# Mutating a minibinder against a PemK family protein

The binder covers a surface of strands and loops on a PemK family protein from Halobacteria. This surface offers a tryptophan, several positively charged side chains, a run of serine and threonine, and a loop containing glycines and a proline. The binder is a helical protein of 65 residues.

Target sequence: MSVERGDVVWSDDPFKDGAAGRPWLVLNDEMHPFGDEQHMAVALSTSGHDAAIPIREADWIDGGTPKRSYVLPWAIHSPQRADVTHRQGRLDAAIVTRTVEQLLAYIEPDE

Starting binder sequence: MTIQEFLEVVKKAYFSDDEDIDNLAQQLAVEEYIAQGASEDFDFSEFLKFFKKYEEEAKELLENQ

This is the structural model for those sequences.
Amino acid sequence: MSVERGDVVWSDDPFKDGAAGRPWLVLNDEMHPFGDEQHMAVALSTSGHDAAIPIREADWIDGGTPKRSYVLPWAIHSPQRADVTHRQGRLDAAIVTRTVEQLLAYIEPDE
Amino acid sequence: MTIQEFLEVVKKAYFSDDEDIDNLAQQLAVEEYIAQGASEDFDFSEFLKFFKKYEEEAKELLENQ
Repeated sequence: MSVERGDVVWSDDPFKDGAAGRPWLVLNDEMHPFGDEQHMAVALSTSGHDAAIPIREADWIDGGTPKRSYVLPWAIHSPQRADVTHRQGRLDAAIVTRTVEQLLAYIEPDE
Repeated sequence: MTIQEFLEVVKKAYFSDDEDIDNLAQQLAVEEYIAQGASEDFDFSEFLKFFKKYEEEAKELLENQ
């Protein structure tokens, strides 16, 4: 299974005690030195927040989620490739760019 | 925003009962879908058929926790 930037994958939720995972949007590209073994990802959620990025039907290149979802740019996780169950879909580059820009705005130092 | 208001936002974003039901239903559905030999080529439309099957079961399982 190949996993690239923009892929939405199913993996564990480190913030919950339940048995279920959740979908994660992969943000890293080939510059990640360990990208074949570990990803840099942010959560998808069906619960919206003002800062969350709504996913429209047209934003899916393929696949999707059963219910309307949002990207949470602050909800960062580094799932191991071995803990990824499957690739569920792929989001368009524009929404990935918006996600990365918002994440960077939270952490990038002022110049 | 108070700290209590912030914690409620986090709860809604991560700990919604409806999201827990949906994610458990997805977990159960993907386990059955993969067991039928679909792991090589994931088809979201076929996966959705398994999801619909498990929605009510996931609700019952979580309500009994």

All structures here are modeled, so every effect on binding is a prediction rather than a measurement. Each mutant is built from, and compared with, the parent sequence, meaning the best design so far. Mutated positions always belong to the binder.

## Y to R at position 14 and E to V at position 19

Binder Y14 rests against target F15, R22, L72 and A75. Binder E19 forms salt bridges with target K16 and R22, and hydrogen bonds with S45 and the T46 backbone. Would R14 and V19 change predicted binding?

Yes, it becomes far weaker. The model cannot place this mutant reliably. Removing an acid from a positive patch while adding a positive charge nearby is a plausible cause.

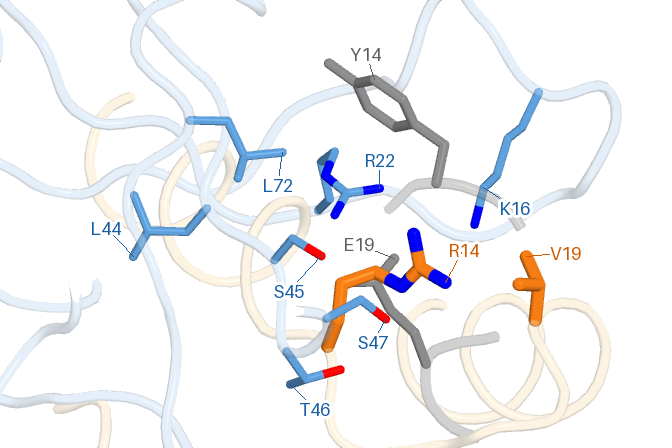
Y to R at position 14 and E to V at position 19, overlaid on the parent's pose, with old side chains gray, new ones orange, and target residues including K16 and R22 blue. Throughout, dashed lines are the polar contacts of just the one model drawn; the text counts only contacts that most of the models share.

## N to V at position 23

Binder N23, in the second helix, lies against target W10. Does V here compromise binding?

Yes, predicted binding suffers, and no dependable pose emerges. A branched, nonpolar side chain may suit this helical site less well than an amide.

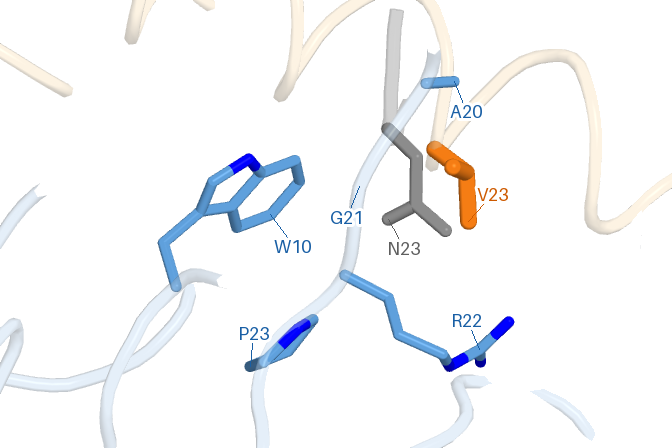
N to V at position 23, with target W10 and R22.

## Y to D at position 14

If D replaces the Y14 ring that meets target F15, R22, L72 and A75, does the binder hold on more firmly?

No, it is predicted to hold about as firmly as before. D14 has no lasting partner, and binder F15 leaves target K16, suggesting that these contacts contribute little. The parent sequence stays.

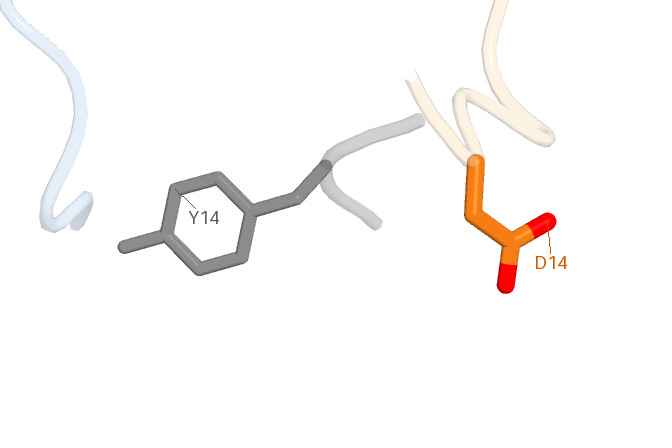
Y to D at position 14, with the old binder overlaid on the new pose.

## V to A at position 9

Binder V9, in the first helix, only grazes target H49. Is the A9 mutant a weaker or stronger partner?

Apparently neither, by prediction, so it is not kept. A9 makes no regular contact, and binder L24 loses target A20. Position 9 seems peripheral.

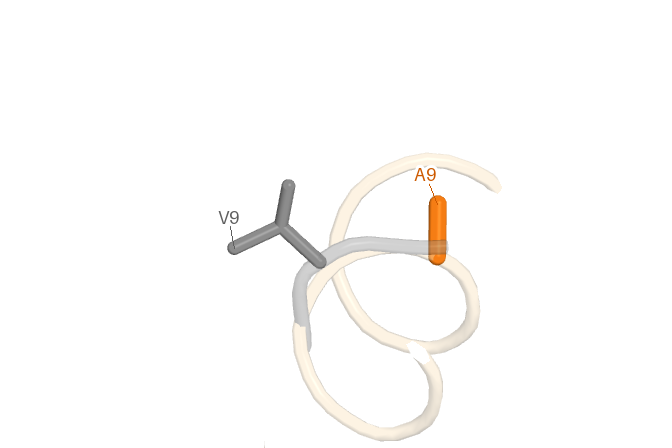
V to A at position 9, with the old binder overlaid on the new pose.

## F to I at position 44 and E to F at position 55

In the third helix, binder F44 covers the target loop from G63 to P66, and binder E55 pairs with target K67. Do I44 and F55 improve binding?

No, the prediction is a regression, with an uncertain pose. Losing the flat ring, the salt bridge or both could be responsible.

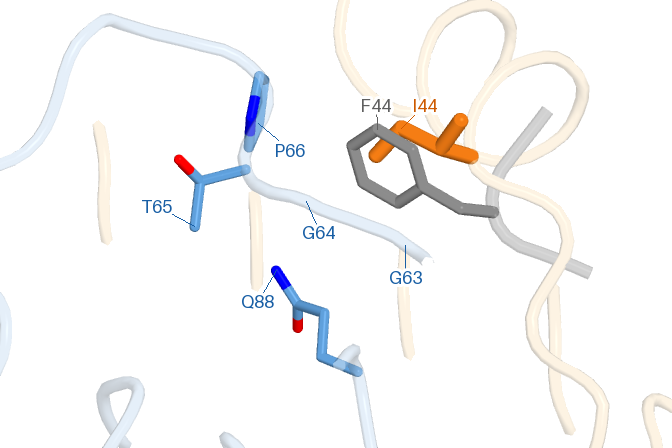
F to I at position 44, with target G63 to P66 and Q88.

## V to T at position 30

Binder V30, in the second helix, touches target H86. Would T here bind any differently?

No, computed binding is essentially unchanged, and the parent sequence stays. T30 still touches target H86, probably because T and V have similar shapes.

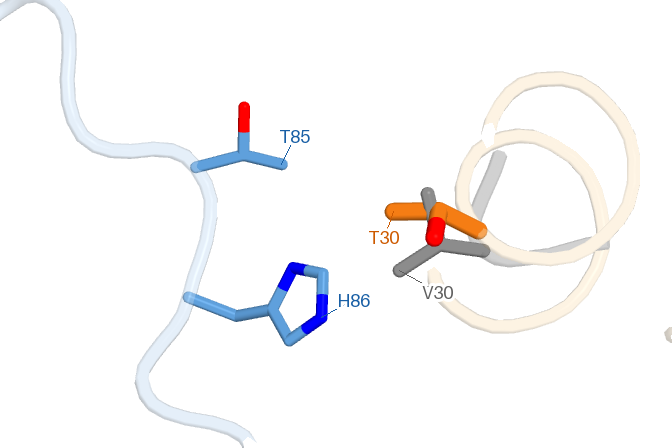
V to T at position 30, with target T85 and H86.

## D to N at position 22 and A to G at position 25

In the second helix, binder D22 forms a salt bridge with target K67, while binder A25 has no consistent contact. Do N22 and G25 compromise binding?

They don't; they greatly strengthen predicted binding, and this mutant becomes the parent sequence. N22 hydrogen bonds to target T46 and K67, and the pose shifts. Binder Y14 now meets target P66, and binder S16 gains a backbone hydrogen bond with target K67, while binder F15 and E19 shed some contacts. An amide both donates and accepts hydrogen bonds, which may help it link two loops. G25 stays off the target but could assist the shift.

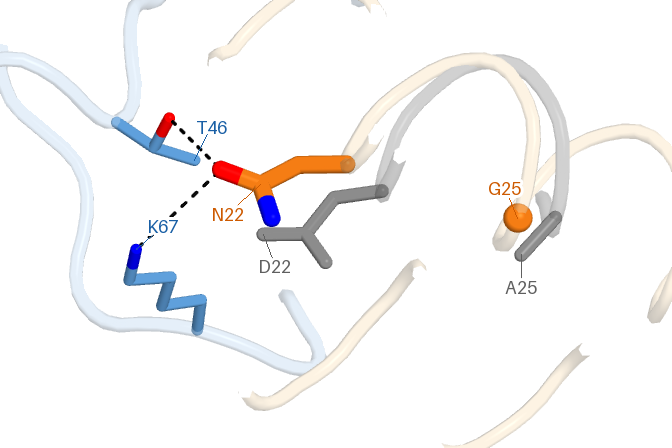
D to N at position 22 and A to G at position 25, with target T46 and K67.

## Y to K at position 14 and N to D at position 22

Binder Y14 sits on target P66, and binder N22 links target T46 and K67. With K14 and D22, does the binder hold more firmly?

No, its predicted hold is far less firm, and its placement is unreliable. D cannot donate the amide's hydrogen bonds, and K14 may be repelled by target K67.

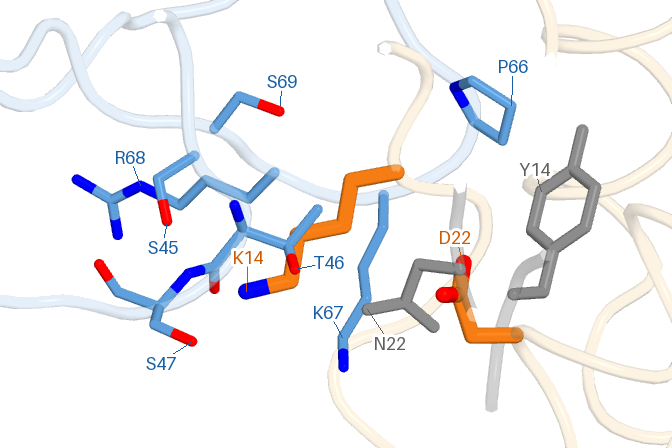
Y to K at position 14 and N to D at position 22, overlaid on the parent's pose, with target T46, P66 and K67.

## Y to V at position 14 and F to Y at position 44

Binder Y14 touches target P66, while binder F44 now lies against target G64, H86 and Q88. Is the mutant with V14 and Y44 a weaker or stronger partner?

Stronger, the prediction suggests, and both mutations carry forward. V14 contacts target P66 and K67, and binder N22 also settles against that lysine. Y44 keeps the old ring's partners, adds target P66 and hydrogen bonds to target Q88. Its hydroxyl may anchor the ring, though either mutation could supply the gain.

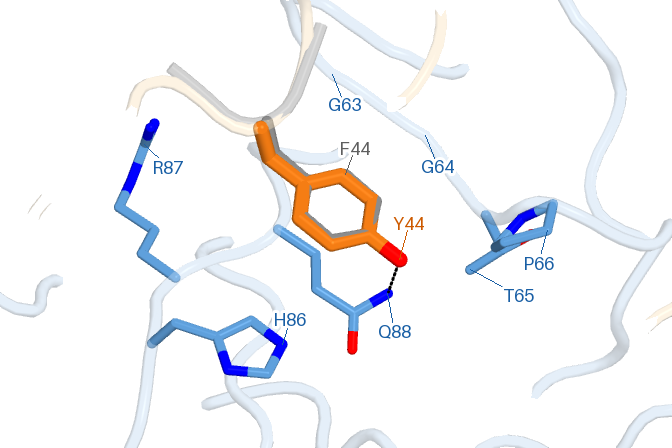
F to Y at position 44, with target G64, P66, H86 and Q88.

## S to Q at position 45

Binder S45 hydrogen bonds to the backbone of target G63. Is Q here an improvement?

No, it is a large predicted regression, without a trustworthy pose. The longer side chain probably fits poorly so close to the target's backbone.

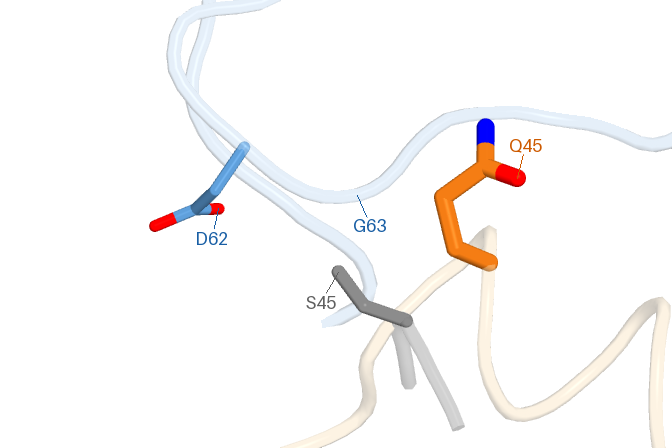
S to Q at position 45, with target D62 and G63.

## N to D at position 22 and Y to F at position 44

Binder N22 hydrogen bonds to target T46 and K67, and binder Y44 to target Q88. Would restoring D22 and F44 alter binding?

Yes, modeled binding is much weaker. D22 forms a salt bridge with target K67 but misses T46, while F44 loses target G64, P66 and the hydrogen bond. Binder V14 also leaves target P66. The salt bridge apparently cannot repay these combined losses.

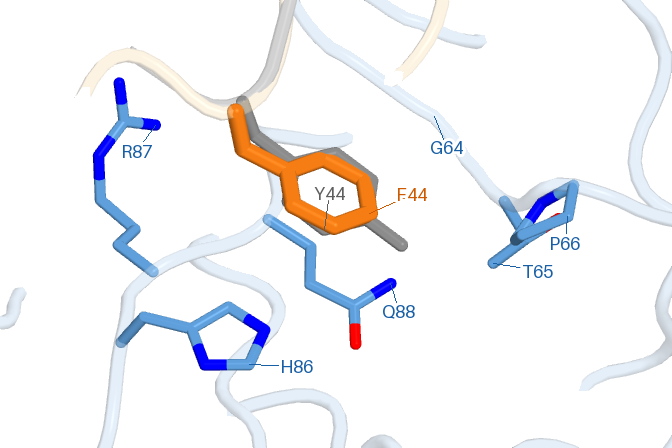
Y to F at position 44, with target P66, H86 and Q88.

## L to E at position 61

Binder L61, late in the third helix, has no persistent contact with the target. Does E here compromise binding?

It doesn't; predicted binding strengthens, and E61 joins the parent sequence. It also lacks a regular target partner, so contacts do not explain the gain.

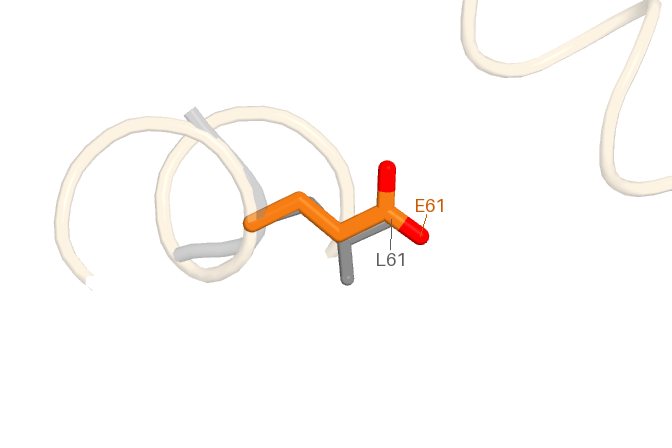
L to E at position 61.

## V to P at position 14 and Q to S at position 27

Binder V14 touches target P66 and K67. Binder Q27 lies against target W10 and A20, hydrogen bonding to W10 and the G21 backbone. Given P14 and S27, does the binder grip more firmly?

No, far less firmly by prediction, with no settled pose. P may distort the first helix, and S is probably too short to reach Q27's partners.

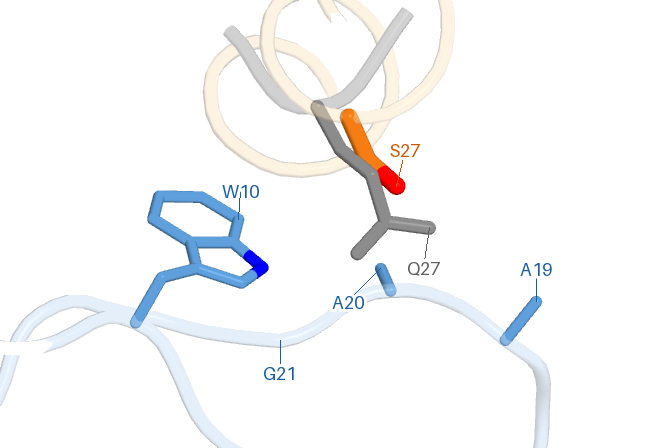
Q to S at position 27, with target W10, A20 and G21.

## V to N at position 30

Binder V30 rests on target H86. Does N here make a weaker or stronger partner?

Much weaker, it appears from the model. N30 still touches target H86, but binder V14 loses target K67, binder N22 loses its hydrogen bond to that lysine, and binder E19 loses its salt bridge to target K16. The cost seems to arise elsewhere in the interface.

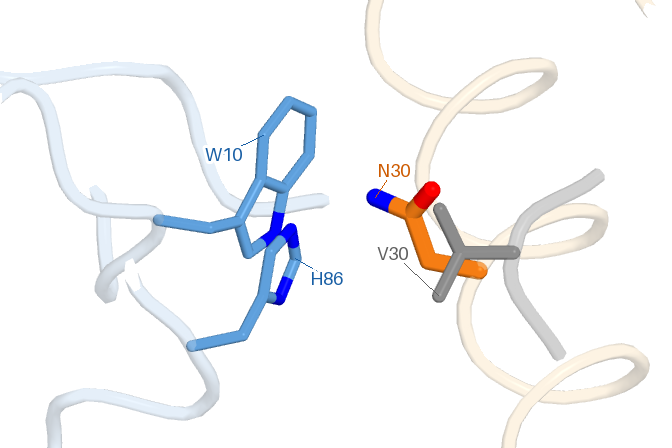
V to N at position 30, with target W10 and H86.

## V to P at position 14 and Y to F at position 44

Binder V14 meets target P66 and K67, and binder Y44 meets target G64, P66, H86 and Q88. Do P14 and F44 represent an improvement?

No, predicted binding regresses sharply, and the pose is unresolved. P restricts the backbone and F lacks the hydroxyl that bonds to target Q88; either could matter.

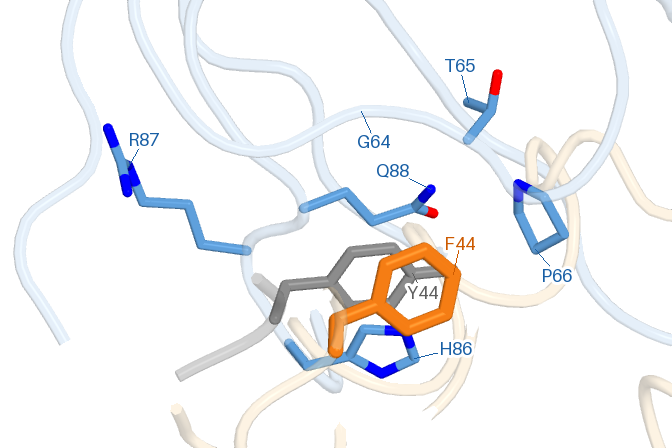
Y to F at position 44, overlaid on the parent's pose, with target P66, H86 and Q88.

## E to D at position 19 and V to N at position 30

Binder E19 pairs with target K16 and R22 and hydrogen bonds to target S45, while binder V30 touches target H86. Would D19 and N30 bind any differently?

No, predicted binding is about the same, and neither is kept. D19 loses target K16 but retains R22 and S45 and adds hydrogen bonds to T46. N30 hydrogen bonds to target H86. Since N30 alone fares badly, the shorter acid appears to compensate.

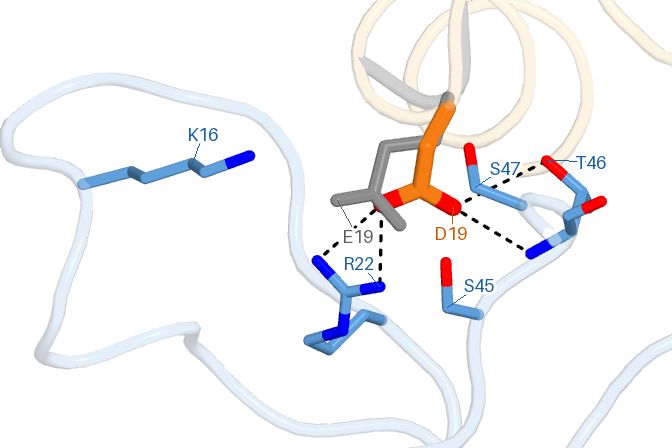
E to D at position 19, with target K16, R22, S45 and T46.

## Q to L at position 27 and Y to F at position 44

Binder Q27 hydrogen bonds to target W10 and G21, and binder Y44 to target Q88. Do L27 and F44 compromise binding?

Yes, predicted binding is severely compromised. L27 still touches target W10 and A20, and F44 touches target G64 and Q88, but neither forms hydrogen bonds. New ones from binder E19 and Q26 seem insufficient to make up the loss.

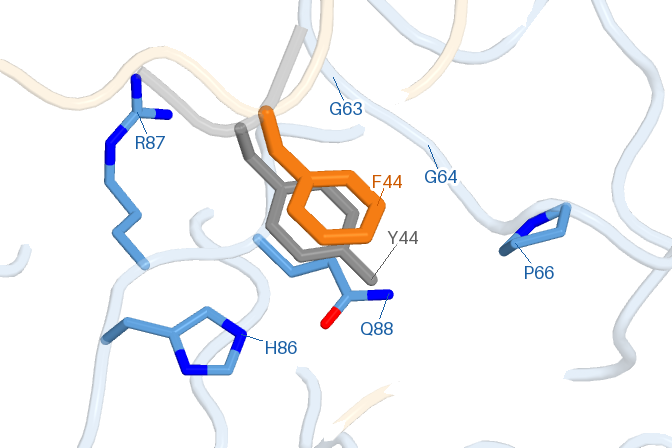
Y to F at position 44, with target G64, H86 and Q88.

## D to V at position 20 and N to A at position 23

Binder D20 forms a salt bridge with target K16, and binder N23 lies against target W10 and R22. With V20 and A23, does the binder hold more firmly?

No, the computed hold is far weaker. V20 only brushes target K16 and D17, A23 keeps only target W10, and binder N22 loses its hydrogen bonds. These neighboring polar residues may work as a network.

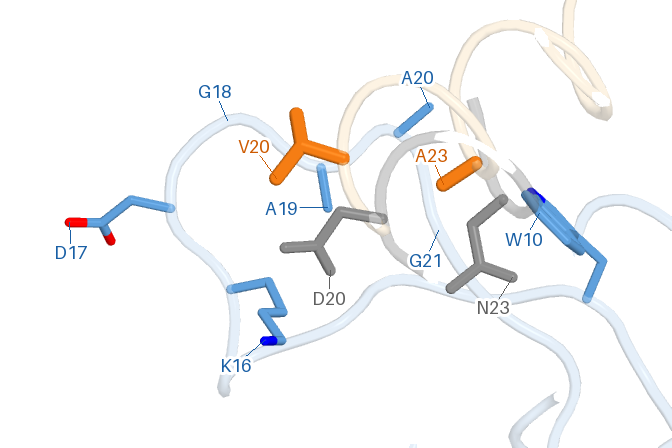
D to V at position 20 and N to A at position 23, with target W10, K16 and D17.

## The resulting design and what the target favors

The best design carries V14, N22, G25, Y44 and E61. It is predicted to bind far better than the starting binder, with a confidently modeled interface.

Final binder sequence: MTIQEFLEVVKKAVFSDDEDINNLGQQLAVEEYIAQGASEDFDYSEFLKFFKKYEEEAKEELENQ

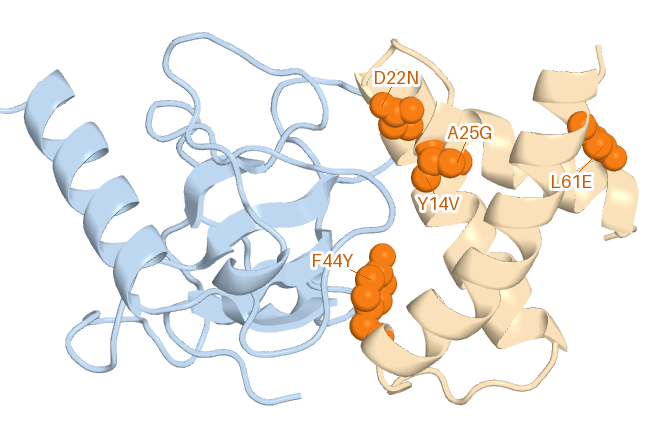
The final complex, with the target pale blue, the binder pale orange, and side chains that differ from the start as orange spheres.

The predictions favor a largely polar contact face on the binder's second helix: acids at 19 and 20 for the positive patch of target K16 and R22, N22 between target T46 and K67, and amides at 23 and 27 beside target W10. Position 30 accepts V or, in the starting design, T against target H86, but tolerates N only alongside D19.

Around the target's G63 to K67 loop, they favor compact V at binder position 14, small polar S at 45, and Y at 44, whose hydroxyl reaches target Q88. G25 and E61 belong to the favored design without steady target contacts.

The predictions argue against nonpolar replacements in the polar network, a longer side chain at 45, and P or a positive charge at 14. Many of these preferences come from paired mutations, so they are better supported as combinations than as rules for single residues.